The target is phosphoglycolate phosphatase, possibly only one domain of it, and the binder is a 77-residue minibinder.

Target sequence: MRMIEAILFDLDGVLINSFESWYHAFNEMLRAYDKEEMGRAEFREKCWGPDLEHNLADLNLSEEAGKYCITEQLKLIKLIELFPGTKEVLSRVRDEYKLKVGLVTNTPKENVRGIFEHFQLSNHFDVIVTGDDVKKGKPDAEMVMAACEKLTLKPENVILVGDTEIDFRAAKSAGCAVVGVRAKPEGGERIDTLYDLFSLLTLH

Starting binder sequence: MAKRKETIRALFLDDDGKLFSGELHIEVEEDDPDADYVNVRYSVRLKGKLYSASGTVPAEEALSPRAADKVLKEALE

Every structure here, and every gain, loss or lack of effect, is a computational estimate, not a laboratory measurement.

The first mutant carries D69I, on the binder's only helix. It is predicted to be beneficial, so it becomes the parent sequence. Asp69 sits against Met3 of the target with its negative charge close to the target's Glu5, a like-charge pairing. Ile69 keeps Met3 and adds contacts with Glu5 and Asn157. The likely reason is the removal of that repulsion.

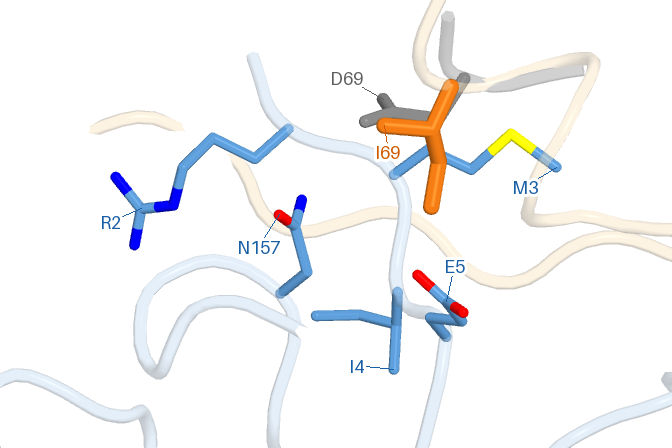
D69I, with the old side chain in gray, the new one in orange, and target residues including Met3, Glu5 and Asn157 in blue. Throughout, dashed lines are the polar contacts of just the one model drawn; the discussion ignores those that don't recur across predictions.

Next comes R9F, on the binder's first strand. This mutant is predicted to bind more weakly than the parent sequence, which stays as it is. Arg9 lies against the target's Tyr97 and hydrogen-bonds to it. Phe9 still touches Tyr97, and its backbone now bonds to the backbone of the target's Glu96, but the arginine's hydrogen bond is gone. Binder residues Leu11, Ser21 and Pro65 each lose a contact as well. Phenylalanine's lack of a polar group may be part of the cost.

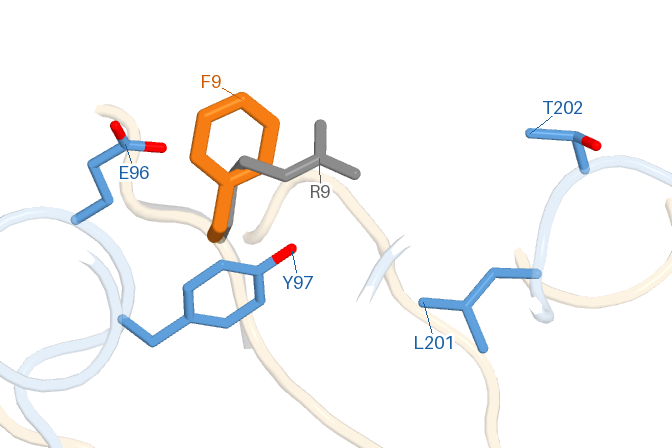
R9F, drawn with Glu96, Tyr97, Leu201 and Thr202 of the target.

Back on the helix, the next mutant carries I69S. Predicted affinity increases, and serine enters the parent sequence. Ile69 touches the target's Met3, Glu5 and Asn157. Ser69 gives up Asn157 but keeps the other two and hydrogen-bonds to Glu5. The gain comes even though the binder's Arg66 loses its salt bridge with that same Glu5. A small, uncharged polar side chain probably suits an acidic neighbor better than a greasy one does.

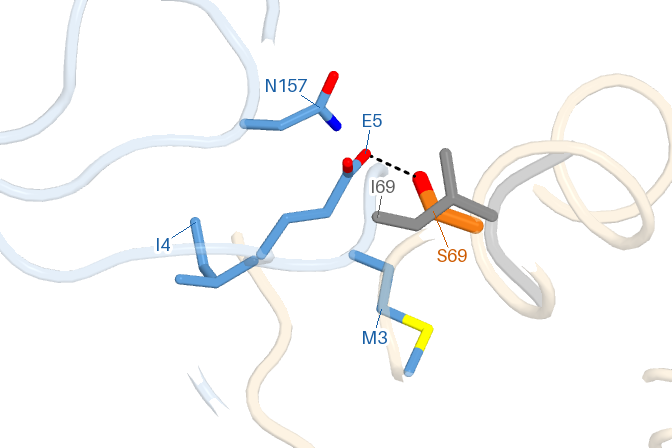
I69S, drawn with Met3, Ile4, Glu5 and Asn157 of the target.

One helical turn earlier is the edit R66P. It is predicted to be neutral, and the parent sequence keeps its arginine. Arg66 touches Glu5, Thr152 and Leu153 of the target, while Pro66 holds only Glu5. The binder's Asp15 also loses a hydrogen bond to the backbone of the target's Met1. Since the arginine has no salt bridge in this parent, its charge may be contributing little.

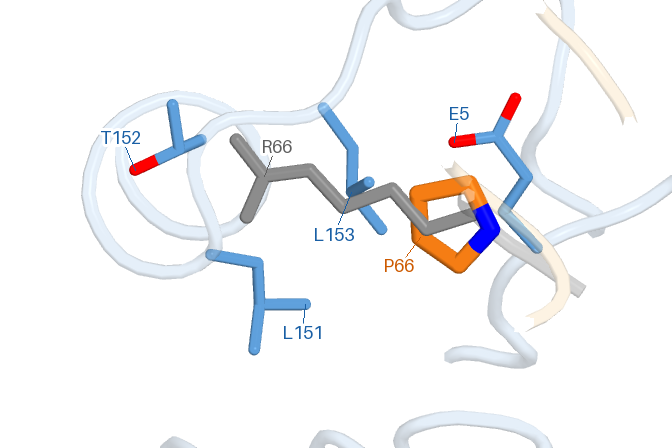
R66P, drawn with Glu5, Leu151, Thr152 and Leu153 of the target.

The next mutant returns to the first strand with R9M. The prediction is again no real change, so Arg9 stays. Both side chains rest against the target's Tyr97, and nothing else shifts. Methionine is long and flexible, as arginine is, so it can plausibly cover the same ring without the charge.

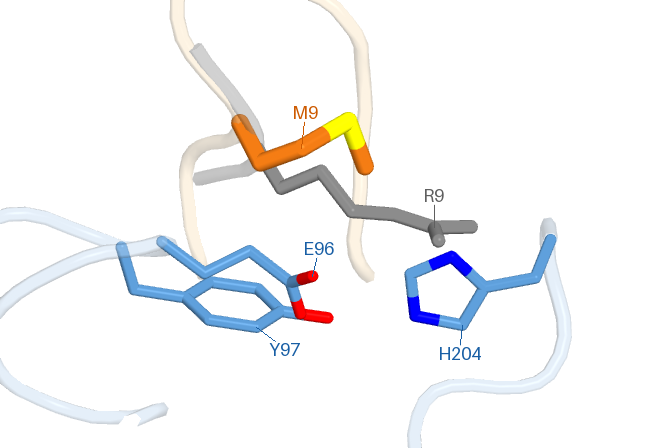
R9M, drawn with Glu96, Tyr97 and His204 of the target.

Now two neighboring edits on the first strand arrive together, L11N and F12L. The pair is predicted to be strongly deleterious, and the parent sequence is unchanged. Leu11 sits against the target's Ile4 and Leu201, with a backbone-to-backbone hydrogen bond to Ile4, and Phe12 covers the target's Met3. For the mutant, the model can't place the binder reliably, so there are no new contacts to read. Asparagine is a poor chemical match for a nonpolar site, but the two edits can't be separated.

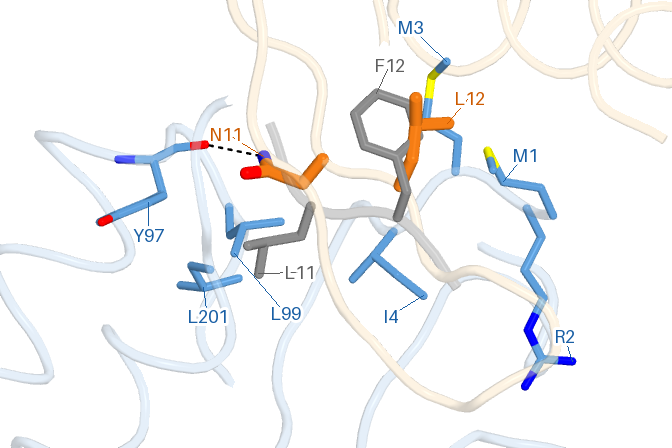
L11N and F12L, drawn with target residues including Met3, Ile4, Tyr97 and Leu201.

Three edits follow in one mutant: R9K, F12Y and S69K. Together they are predicted to destabilize the complex severely, and none is kept. On paper the contacts look good. Lys9 forms a salt bridge with the target's Glu96, though it also sits near the like-charged Arg92. Lys69 forms a salt bridge with Glu5 and a hydrogen bond to Asn157, and Tyr12 still covers Met3. Elsewhere, the binder's Leu13, Asp15 and Arg66 each lose a contact. These changes don't clearly explain so large a drop, and no single edit can be blamed.

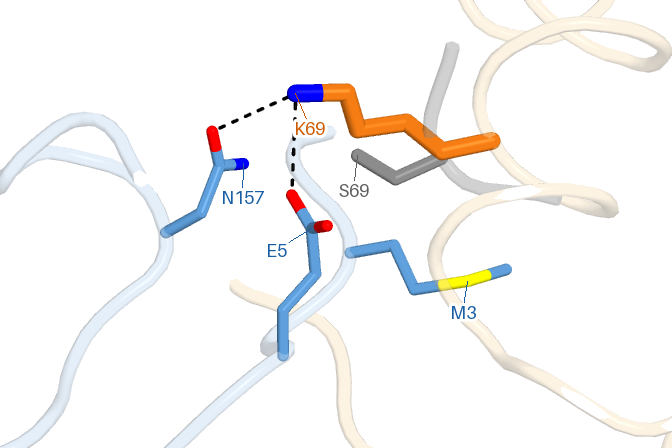
S69K, drawn with Met3, Glu5 and Asn157 of the target.

The next mutant combines R9P, V28I and R66P. It is predicted to bind more tightly, and all three edits join the parent sequence. Pro9 contacts Glu96 as well as Tyr97 of the target, where Arg9 has only Tyr97. Pro66 touches Glu5 and Leu153. Residue 28, on the second strand, has no lasting contact with the target before or after. R66P alone is neutral in the earlier parent, so the gain probably needs one of the other edits or the combination. A compact nonpolar residue beside Tyr97 is one plausible contributor.

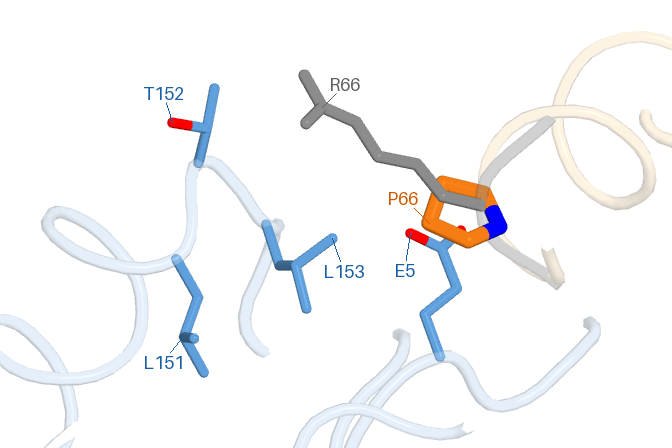
R66P, drawn with Glu5, Leu151, Thr152 and Leu153 of the target.

Three more edits come together: L11Q, D16Y and S21R. Predicted affinity decreases sharply, and the parent sequence stands. Leu11 touches Ile4, Tyr97, Leu99 and Leu201 of the target. Gln11 keeps its backbone bond to Ile4 and adds a side-chain hydrogen bond to the backbone of Leu201, but loses Tyr97 and Leu99. Tyr16, in a loop, only grazes Gly187. Arg21 swaps serine's contact and backbone hydrogen bond with Leu201 for contact with Thr202. Polar glutamine in a largely nonpolar site is a reasonable suspect, though not an isolated one.

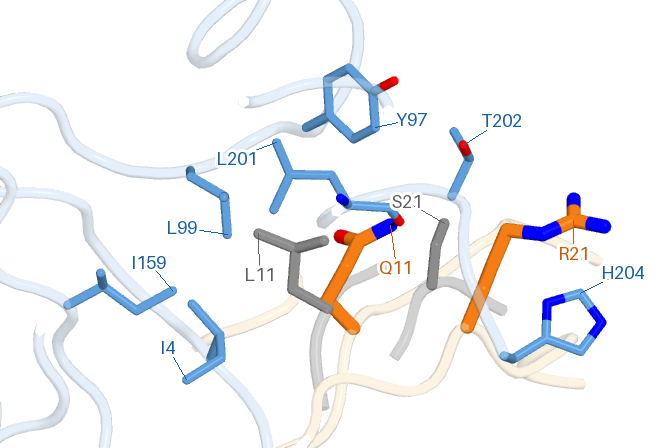
L11Q and S21R, drawn with target residues including Ile4, Tyr97, Leu99, Leu201 and Thr202.

The same strand position appears again in L11V, paired with P65A at the start of the helix. This mutant is predicted to be beneficial, and both edits enter the parent sequence. Val11 keeps the backbone bond to the target's Ile4 and the contacts with Ile4, Tyr97 and Leu201, losing only Leu99. Ala65 gives up Met3, Glu5 and the side chain of Lys98, but holds Leu99 and gains a backbone-to-backbone hydrogen bond with Lys98. Smaller nonpolar side chains may simply fit better here, and the pair shares the credit.

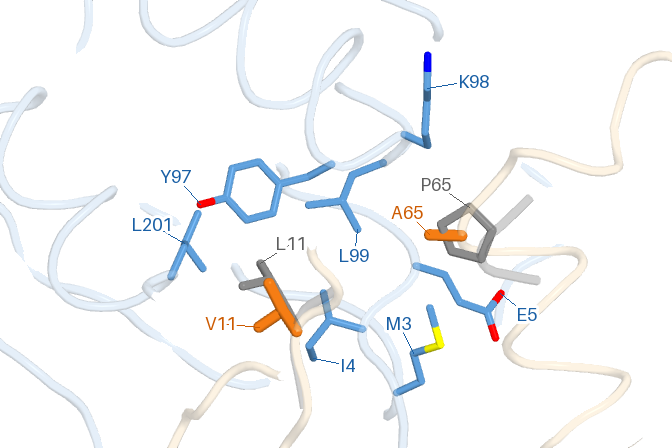
L11V and P65A, drawn with target residues including Ile4, Tyr97, Lys98, Leu99 and Leu201.

Near the end of the helix, the next edit is L76I. It is predicted to be neutral, so Leu76 remains. Leucine touches the target's Met1, and isoleucine touches Arg2 instead. The two side chains are alike in size and greasiness, which fits the lack of effect.

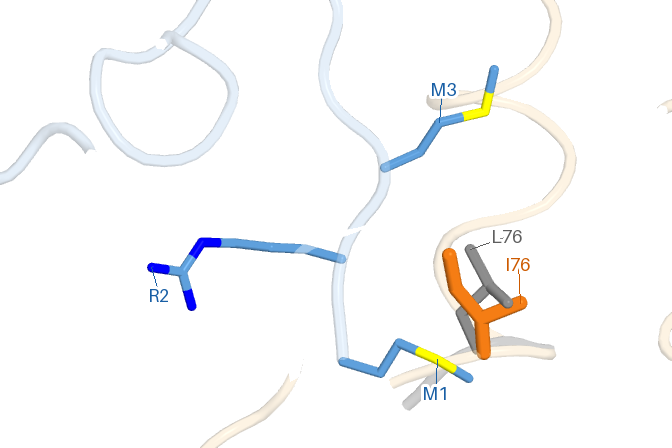
L76I, drawn with Met1, Arg2 and Met3 of the target.

A triple mutant follows, with A10Y, F20R and K70Q. It is predicted to bind far more weakly, and the parent sequence holds. Ala10 lies lightly near the target's Met3, while Tyr10 presses against it, and the binder's Phe12 loses its own contact with Met3. Phe20 covers Met1 and His204 of the target, but Arg20 keeps only His204. Gln70 loses lysine's slight contacts with Glu5 and Thr152. Trading an aromatic ring for a charge beside Met1 probably hurts, but the three effects can't be untangled.

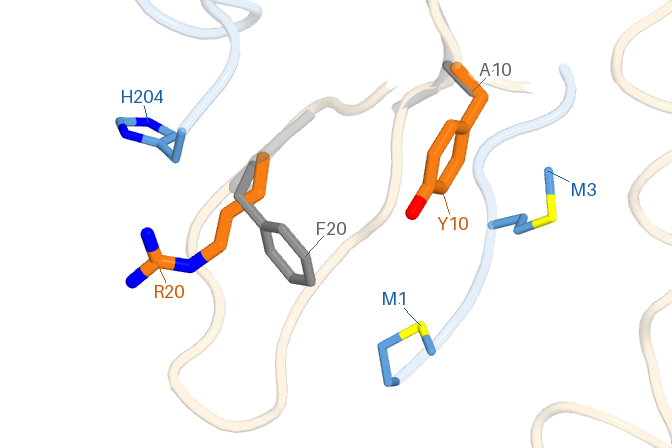
A10Y and F20R, drawn with Met1, Met3 and His204 of the target.

The next mutant tests one first-strand residue by itself: F12P. The predicted effect is strongly deleterious, and Phe12 is retained. Phenylalanine covers the target's Met3, whereas proline loses that contact and touches Met1 instead. The binder's Asp15 also loses its hydrogen bond to the backbone of Met1, and Phe20 loses its contact there. Proline is smaller and has no aromatic ring, so it likely can't replace what Phe12 provides.

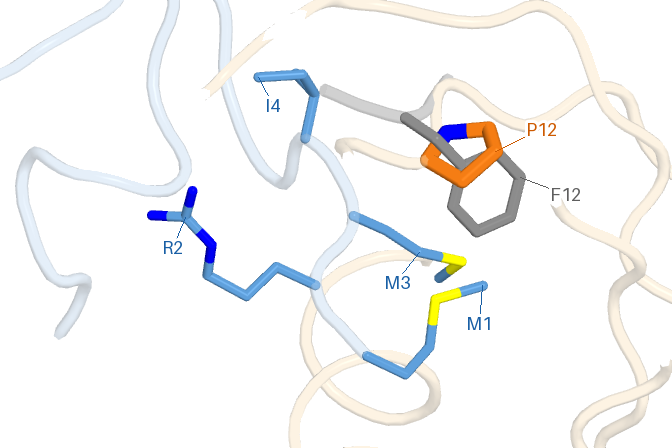
F12P, drawn with Met1, Arg2, Met3 and Ile4 of the target.

Now P9R, V11L and A65P appear in one mutant, restoring three residues of the starting binder. It is predicted to destabilize the complex, and the parent sequence doesn't change. Arg9 keeps Tyr97 of the target but loses Glu96. Leu11 regains Leu99. Pro65 regains Met3, Glu5 and Lys98 contacts, but loses Leu99 and the backbone bond to Lys98. The new contacts evidently don't compensate. The result agrees with the earlier gains from the opposite edits, although it doesn't say which position matters most.

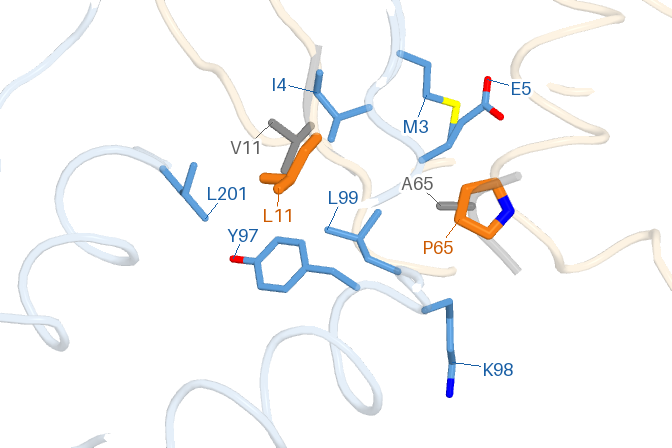
V11L and A65P, drawn with target residues including Ile4, Glu5, Tyr97, Lys98 and Leu99.

Another triple mutant carries P9M, A10E and L19I. Predicted affinity falls by a large margin, and all three edits are dropped. Met9 loses Glu96 of the target but keeps Tyr97. Glu10 brings a negative charge against Met3. Ile19, on the second strand, keeps Ile159 but loses Ile4. A charge against a nonpolar methionine is the plainest mismatch, though its share of the loss is unknown.

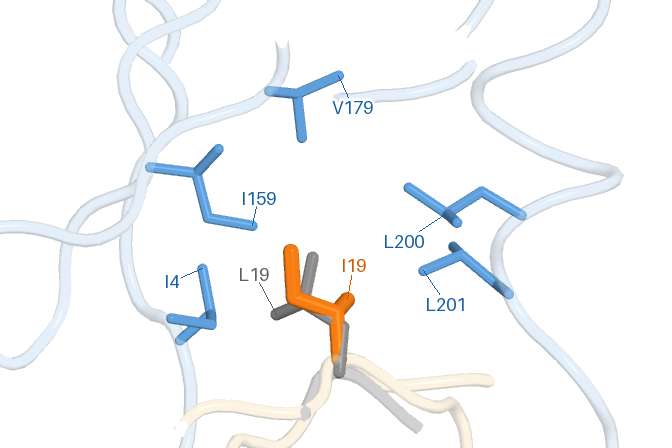
L19I, drawn with target residues including Ile4, Ile159, Val179 and Leu201.

On the second strand, the next edit is L24F. By itself it is predicted to be strongly deleterious, so Leu24 stays. Leucine only brushes the target's Met3, while phenylalanine makes fuller contact with it. Meanwhile, the binder's Leu13, Leu19 and Tyr51 lose contacts with Arg2, Ile4 and Met1. The larger ring may be crowding the neighborhood, so that one better contact costs several others.

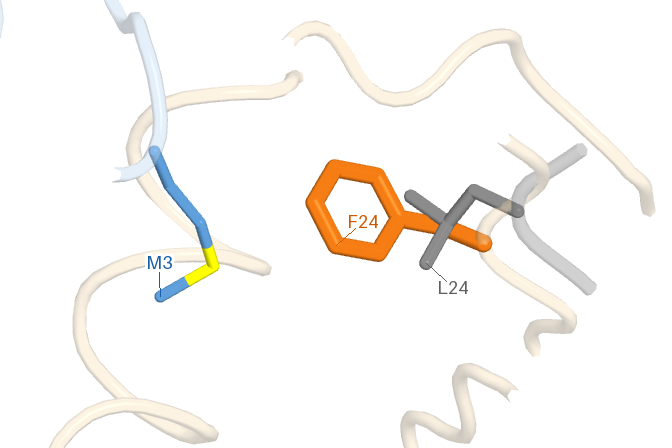
L24F, drawn with Met3 of the target.

The next mutant pairs L63F, in the loop before the helix, with L76H. It is predicted to be deleterious, and the parent sequence is kept. Both Leu63 and Phe63 only skim the target's Lys98. His76 loses leucine's contact with Met1. The binder's Lys73 gains a salt bridge with Glu156, but Leu13, Leu19 and Tyr51 lose the same contacts as in the previous mutant. Since L76I is neutral, position 76 may tolerate another greasy residue but not a polar histidine; L63F remains a possible contributor.

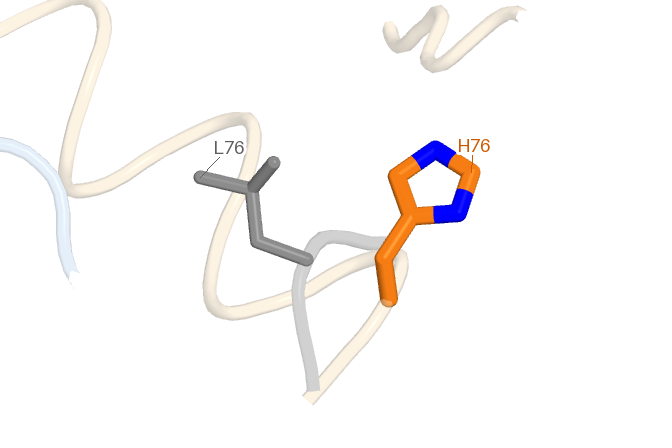
L76H, with the old binder laid onto the new pose and no target residue close enough to be drawn.

That was the last mutant. The best design is therefore the parent sequence from the L11V and P65A pair. It differs from the start by R9P, L11V, V28I, P65A, R66P and D69S, and is predicted to bind much more tightly than the starting binder.

Final binder sequence: MAKRKETIPAVFLDDDGKLFSGELHIEIEEDDPDADYVNVRYSVRLKGKLYSASGTVPAEEALSAPAASKVLKEALE

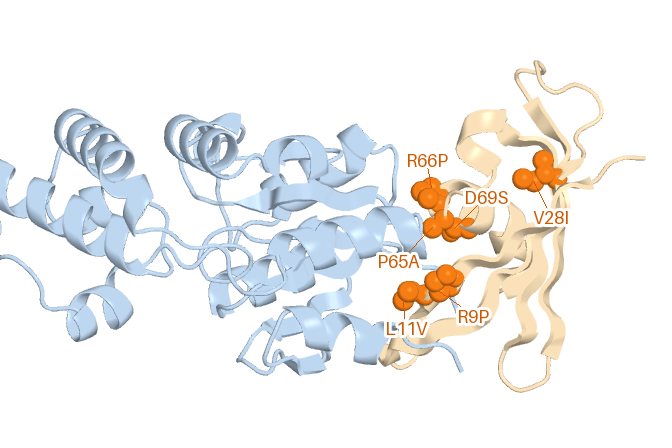
The whole final complex, with the target in pale blue, the binder in pale orange, and the side chains that differ from the start as orange spheres.

So what does this target want from a binder? The predictions favor a first strand that pairs with the target's opening segment and presents nonpolar side chains. Position 12 should stay phenylalanine, over Met3: proline alone is very costly, and leucine and tyrosine appear only in mutants that fail badly. Position 11 wants a compact aliphatic residue near Ile4, Tyr97 and Leu201. Valine looks best, though never tested alone, and polar asparagine and glutamine occur only in large losses. At position 9, proline beside Glu96 and Tyr97 accompanies a gain, while phenylalanine alone is worse than arginine.

On the second strand, Phe20 covers Met1 and His204, and a charge there is best avoided, with the caution that arginine was tried only in company. Leu24 should not grow into phenylalanine. Small residues also look safer at position 10, where tyrosine and glutamate both belong to failing combinations.

On the helix, position 69 faces Glu5 and favors a small polar residue: serine beats isoleucine, which beats aspartate. Lysine's salt bridge there did not rescue its mutant. Alanine at 65 and proline at 66 belong to improved combinations, and position 76 accepts leucine or isoleucine. The broader lesson is to match nonpolar surface with nonpolar side chains of the right size, keep negative charge away from Glu5, and not to assume that one added contact means tighter predicted binding.